# Mutations in a nanobody against a WxL domain-containing protein

Target, a WxL domain-containing protein from the Terrabacteria group: MALYWASNAAMATTAAPSPVTTGTAAKTLLQIATPSTRSIKVVEWGISFDGSTAAEPIRCELIQTDVAATVTAHVAAGVQPYDDPGAPASLMTLGTSATGYTSSSEGTITATRTGDLQLISPTTLYVKQWPLGREFRVPVSKFLRVRVTAAAAVNAYTYVVWEE

Starting nanobody, numbered sequentially along the chain: QVQLVESGGGLVQAGGSLRLSCAASGFTDDKDVMHWYRQAPGKEREWVAAILLSGNNIHYADSVKGRFTISRDNAKNTVYLQMNSLKPEDTAVYYCNVWKVGLDEPYERYWGQGTQVTVSS

Here is the predicted structure of the unmutated complex.
Amino acid sequence: MALYWASNAAMATTAAPSPVTTGTAAKTLLQIATPSTRSIKVVEWGISFDGSTAAEPIRCELIQTDVAATVTAHVAAGVQPYDDPGAPASLMTLGTSATGYTSSSEGTITATRTGDLQLISPTTLYVKQWPLGREFRVPVSKFLRVRVTAAAAVNAYTYVVWEE
Amino acid sequence: QVQLVESGGGLVQAGGSLRLSCAASGFTDDKDVMHWYRQAPGKEREWVAAILLSGNNIHYADSVKGRFTISRDNAKNTVYLQMNSLKPEDTAVYYCNVWKVGLDEPYERYWGQGTQVTVSS
């Protein structure tokens, strides 16, 4: 069993990754797609914003959906072992309708499960870590999303840590 | 449909207190968000406070932190704004809104008619 993580950006080597605008409509910032062969436990997630003005808080959701958003695909380098650097590559499915970031389309969702729902100030951050044995679990062949809705656009970083 | 009615506005001296109420009729859900906004004459509408209707996620604008408290009465489907240490710059029409959540309609908002708060010096 190993922990893996991904953020809403490619894995940069010589510069900080660029944060992603929330826009002003519902937007999936990060999506993790479970294959038919592996479910996961979400151990931690976090989100932060670069807002400089106190304003209406952003609705932030960690959800499981039945349909993928269309995203910029992660490549293997963007989904890395977290606790054991020698662990095998993640089994999460990569692709524009799978594990990736920065949605261009949310898809038509017909079912959701909510793992977390928060209002978060655009000038602050939020991190949730689940107690051992009480993690939010995502079954096989589902889509775990970090999805936000902001009244005014700001830029965001988000990440998820999960166990395979 | 959700309908919202604000009440509790009025005239108060600086340093005084008022409690505003926002009564919701129609369905609300613990995942819905209630906000207070205010609008002074000649100014844009400004966000004041927010509460997730589960009751455990509360936010304030910097201009009101420490003076205003948002709360919910589960039994009455009502959200309150307790306003203490009022200043003349708090004079405005105060609006509530609800921001509903749903599977395919995540961002419906409903607004009340507003209640006037006037703080005299």

All structures and effects described here come from computational prediction, not measurement.

(1) H59→L in CDR2, together with V101→F in CDR3, makes the modelled interaction stronger. Leucine gives up histidine's hydrogen bond to the backbone of target L119, stays against target P57 and L119, and trades target I120 for S121. The larger phenylalanine keeps valine's contact with target R59 and also reaches E61. Either mutation could account for the gain, and both enter the parent sequence.

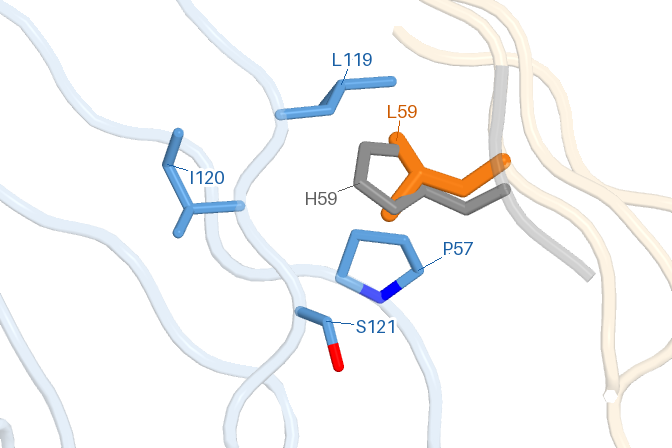
H59→L beside target P57, L119, I120 and S121, with the old side chain in gray, the new one in orange and target residues in blue. Throughout, dashed lines are the polar contacts of just the one model drawn; only those that persist from model to model count as bonds in the text.

(2) With E105→P in CDR3, the modelled interaction becomes much stronger. The glutamate only grazed target A26, and proline has no lasting contact, so direct contacts do not explain the gain. Proline may stiffen the loop in a useful shape, since binder F101 now meets target T149 and binder Y107 rests against target A26. The mutation is carried forward.

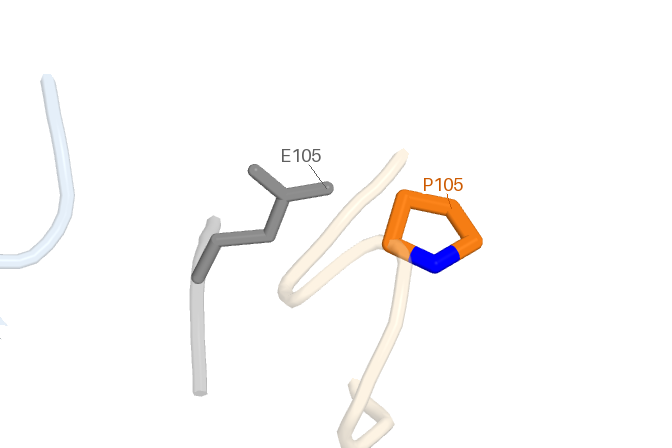
E105→P, with the old binder laid onto the new pose and no target residue near enough to draw.

(3) Reverting L59→H in CDR2 greatly weakens the modelled interaction. Histidine recovers its hydrogen bond to the backbone of target L119, but binder N57 loses its packing against target Q118, and binder F101 leaves target T149. An aliphatic side chain apparently suits the nonpolar patch at target P57 and L119 better, even without that bond. The parent sequence keeps leucine.

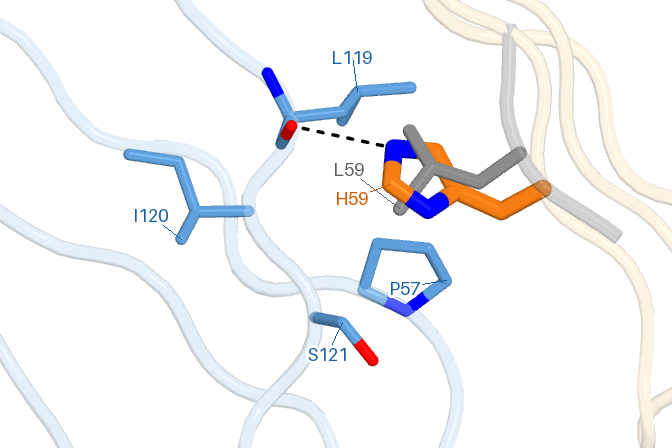
L59→H with target P57, L119, I120 and S121.

(4) The modelled interaction is much weaker with F101→E in CDR3. The ring lay against target R59 and T149, whereas the glutamate candidate cannot be placed reliably. Although a carboxylate could in principle pair with arginine, the site seems to favor a broad nonpolar face, and nearby target E61 may repel the charge.

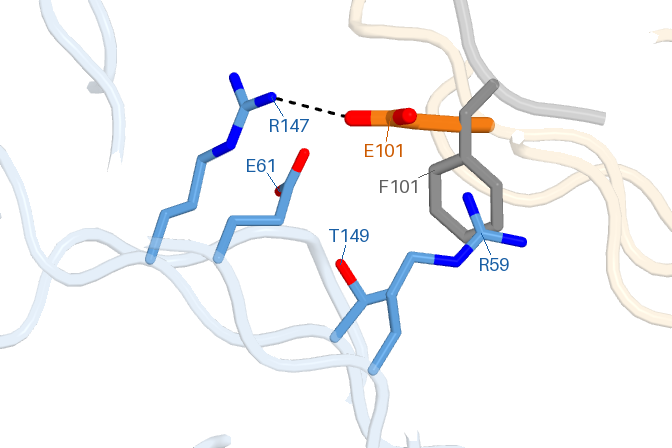
F101→E with target R59, E61, R147 and T149.

(5) Y107→V in CDR3 strengthens the modelled interaction. Tyrosine touched target A26, while valine sits against target T149 and binder P106 takes over at A26. Binder H35 and R109 give up their hydrogen bond and salt bridge to target E56, and R109 instead bonds to the backbone of target T24 and A150. The smaller side chain plausibly lets the loop settle into a better fit. This candidate becomes the parent sequence.

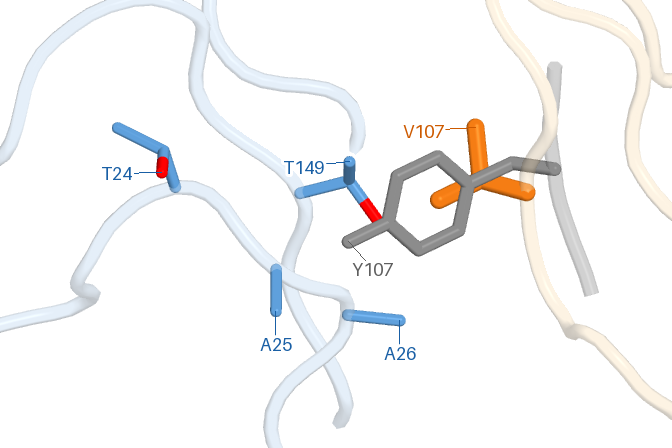
Y107→V with target T24, A25, A26 and T149.

(6) Combining W99→Q and L103→V, both in CDR3, leaves the modelled interaction far weaker. Tryptophan covered target T149, A150 and A151, but glutamine only brushes target E56, R59 and T149. Leucine lay along target I109 through T112, where the shorter valine finds no stable contact. Both mutations remove nonpolar surface, and their effects cannot be separated here.

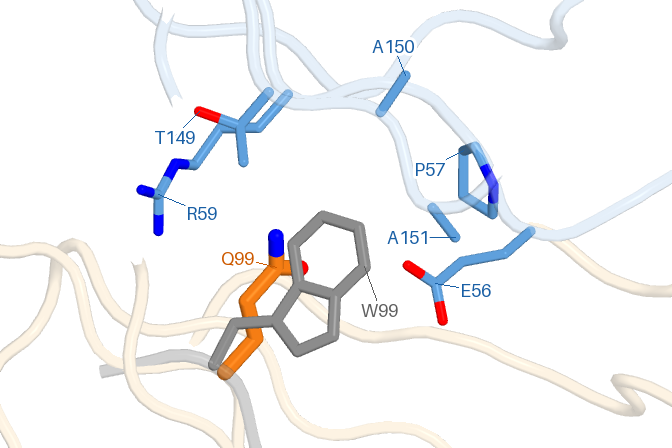
W99→Q with target E56, P57, R59, T149, A150 and A151.

(7) F101→W in CDR3 gives a weaker modelled interaction. Tryptophan stays against target R59 and adds a hydrogen bond to E61, but loses phenylalanine's contact with T149. Binder R109 also loses its bonds to the backbone of target T24 and A150. The bulkier ring probably disturbs the loop by more than the new bond repays.

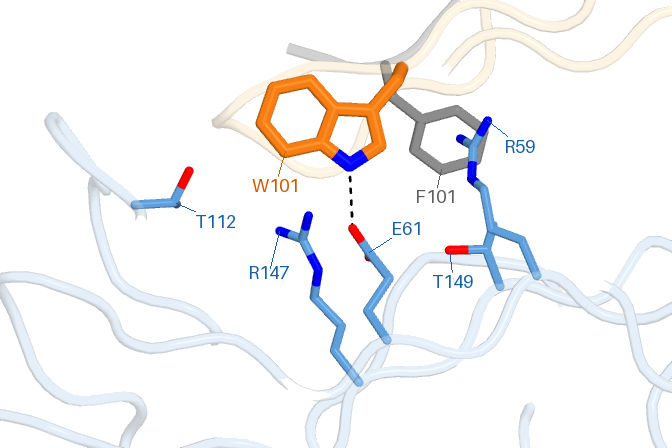
F101→W with target R59, E61, T112, R147 and T149.

(8) After L52→Q in CDR2, the modelled interaction weakens sharply. Leucine nestled against target L117 and L119, and with glutamine no dependable binding arrangement emerges. The two side chains are of similar size, which suggests that a polar amide is poorly suited to these target leucines.

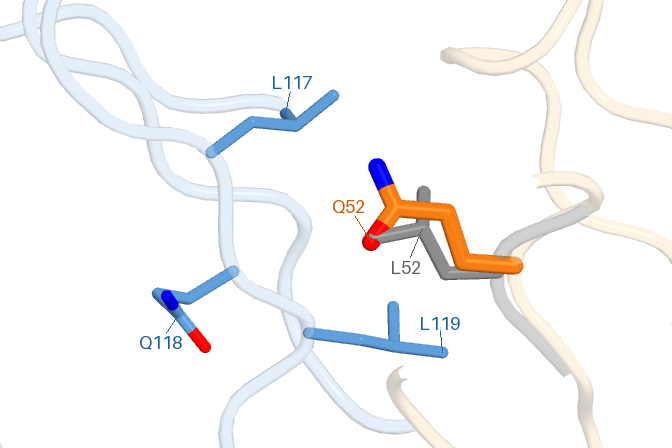
L52→Q laid onto the parent sequence's pose, with target L117, Q118 and L119.

(9) Pairing F101→W with L103→V in CDR3 makes the modelled interaction much weaker. Tryptophan again bonds to target E61 and loses T149. Valine retains target I109 and T110 but misses A111 and T112, and binder P106 and V107 lose their target contacts as well. The drop exceeds that for F101→W alone, implying that leucine's extra reach matters, at least in this background.

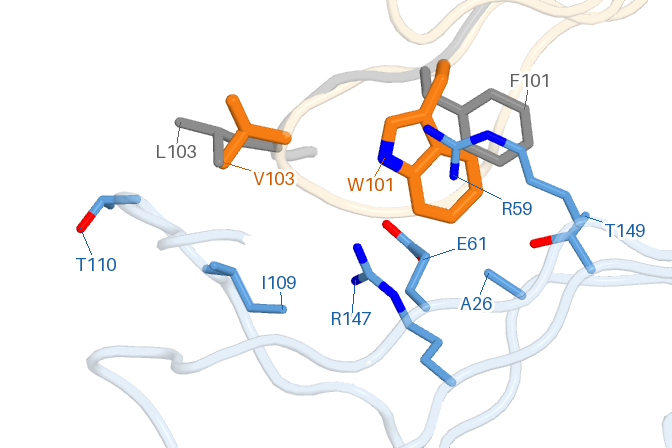
F101→W and L103→V with target A26, R59, E61, I109, T110, R147 and T149.

(10) L59→I in CDR2 leaves the modelled interaction essentially unchanged. Isoleucine keeps target P57 and L119 and touches I120 in place of S121. The patch appears to accept either branched aliphatic shape, and leucine stays in the parent sequence.

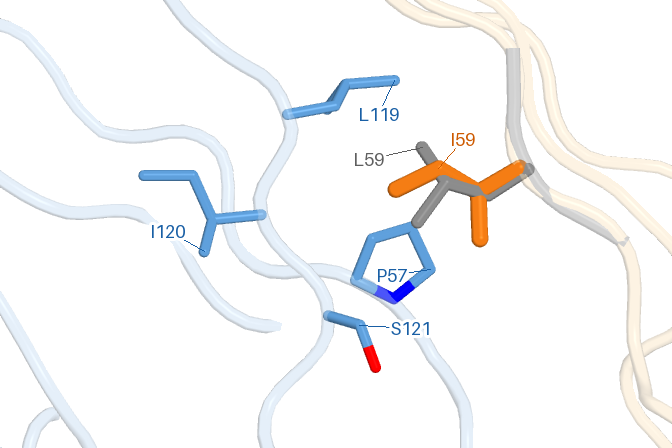
L59→I with target P57, L119, I120 and S121.

(11) A much weaker modelled interaction follows F101→R with L103→V in CDR3. Arginine replaces the ring's packing with a salt bridge to target E61 and a hydrogen bond to T114, but brings its positive charge close to target R147. Valine holds only target I109 of the stretch that leucine covered. Charge repulsion and lost packing may both contribute.

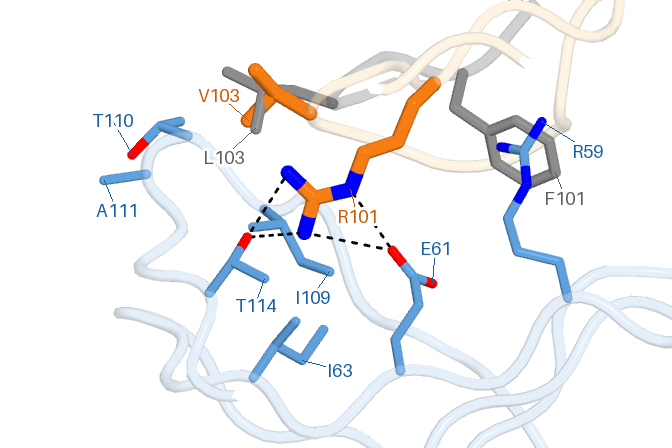
F101→R and L103→V with target R59, E61, I63, I109, T110, A111 and T114.

(12) N57→Y in CDR2, combined with R109→D in CDR3, weakens the modelled interaction severely. Asparagine was hydrogen-bonded to target Q118 and the backbone of L119, and arginine to the backbone of target T24 and A150. The candidate has no trustworthy placement. Tyrosine is much bulkier than asparagine, and aspartate lacks arginine's reach and donor groups, so either could be responsible.

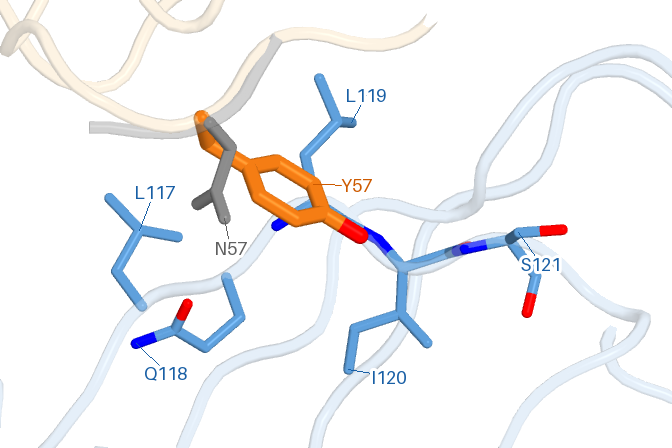
N57→Y laid onto the parent sequence's pose, with target L117 through S121.

(13) On its own, N57→Y also makes the modelled interaction far weaker. The placement is again uncertain, so this mutation suffices for a large loss and the effect of R109→D remains unknown. The compact amide probably fits against target Q118 and L119 with a hydrogen-bond geometry that an aromatic ring cannot reproduce.

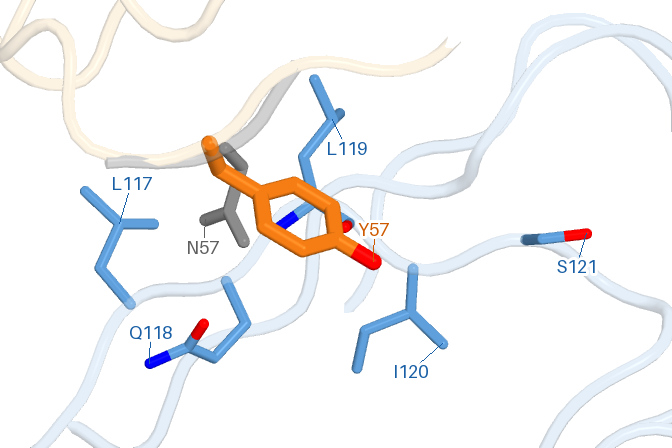
N57→Y as a single mutation, laid onto the parent sequence's pose, with target L117 through S121.

(14) The modelled interaction becomes much weaker with L52→S in CDR2. No reliable complex is predicted once the leucine facing target L117 and L119 is replaced. Serine and glutamine differ in size but are both polar, which points to a need for hydrophobic contact here.

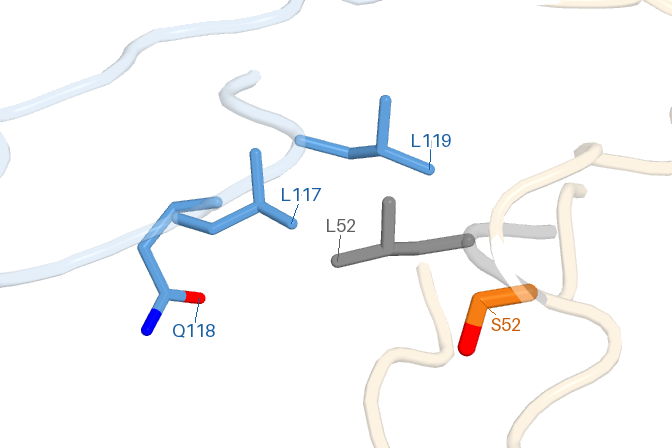
L52→S with target L117, Q118 and L119.

(15) V107→I in CDR3 produces a far weaker modelled interaction. Isoleucine retains target T149 and adds A151, so its own contacts do not explain the loss. Elsewhere, binder V33 leaves target R59 and binder A50 leaves target P57. Even one extra carbon may be enough to unsettle the wider interface.

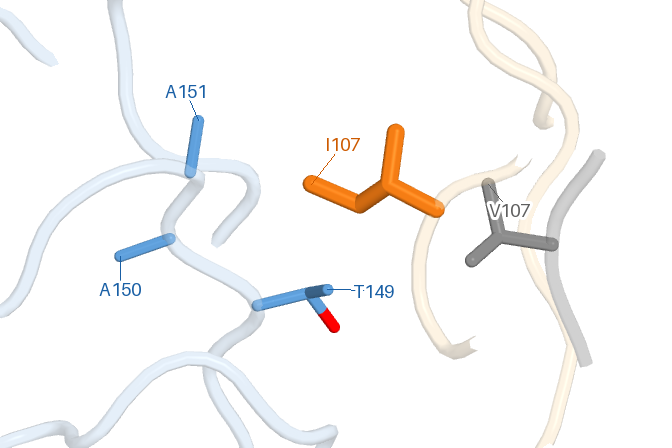
V107→I, with the old binder laid onto the new pose, beside target T149, A150 and A151.

(16) With K31→I in CDR1 and the reversion P105→E in CDR3, the modelled interaction is much weaker. Lysine lay against target L117 and bonded through its backbone to target R59, whereas isoleucine keeps no consistent contact. Glutamate only skims target T24 through A26, where proline made no lasting contact. The nanobody shifts, gaining a salt bridge from its D32 to target R59 while its L103 loses target T110 and A111. The result fits the earlier benefit of proline, but the share due to K31→I is unresolved.

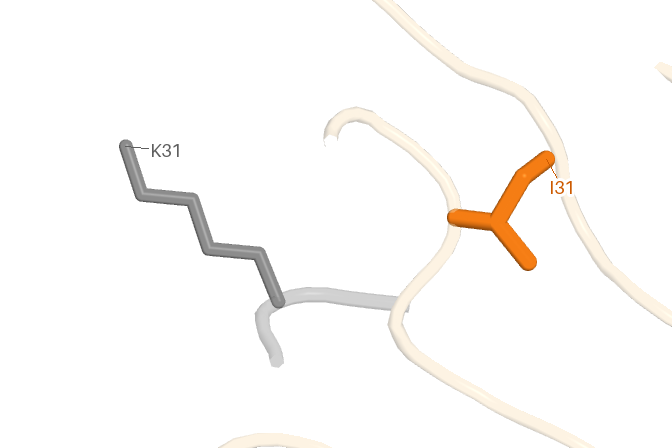
K31→I, with the old binder laid onto the new pose and no target residue near enough to draw.

(17) V107→N in CDR3 greatly weakens the modelled interaction. Valine's packing against target T149 gives way to glancing contacts with target T24, A26, R59 and T149. The nanobody moves, and its W99 loses target A151. Taken with tyrosine and isoleucine, this suggests that the position needs a side chain that is both small and nonpolar.

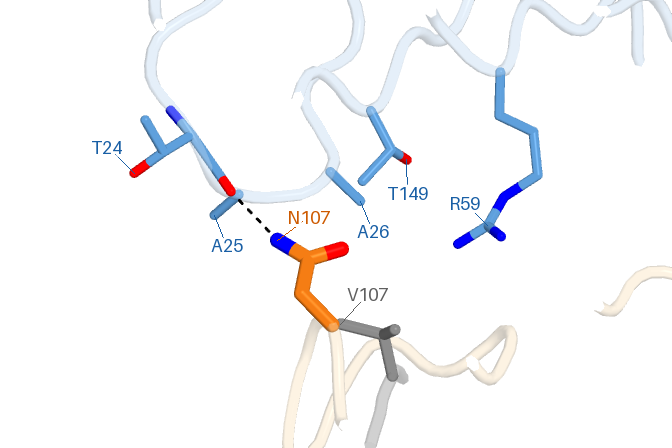
V107→N, with the old binder laid onto the new pose, beside target T24, A25, A26, R59 and T149.

The best design is candidate 5, which carries H59→L, V101→F, E105→P and Y107→V. Its modelled interaction is much stronger than that of the starting nanobody, and its interface is predicted with confidence.

Final sequence: QVQLVESGGGLVQAGGSLRLSCAASGFTDDKDVMHWYRQAPGKEREWVAAILLSGNNILYADSVKGRFTISRDNAKNTVYLQMNSLKPEDTAVYYCNVWKFGLDPPVERYWGQGTQVTVSS

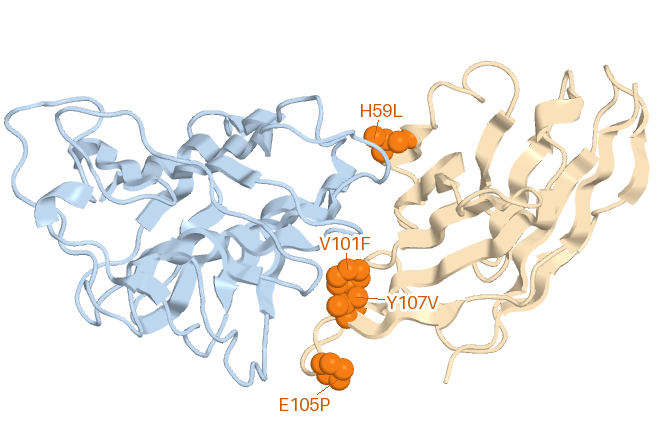
The final complex, with the target in pale blue, the binder in pale orange and side chains that differ from the start as orange spheres.

Against the target surface formed by P57 and L117 through S121, the predictions favor a hydrophobic leucine at binder position 52, leucine or isoleucine at 59, and a compact, hydrogen-bonding asparagine at 57. Binder framework residues Y37 and W47 support this arrangement around target E56.

In CDR3, they favor phenylalanine at 101 against target R59 and T149, valine at 107 against target T149, and proline at 105, probably for loop shape. Binder W99 covers target T149 through A151, L103 follows target I109 through T112, and R109 bonds to the target backbone. These are worth retaining, although none was mutated alone.

The predictions disfavor polar residues at binder position 52, tyrosine at 57, histidine at 59, charge or extra bulk at 101, and larger or polar residues at 107. New hydrogen bonds and salt bridges repeatedly fail to make up for lost nonpolar fit.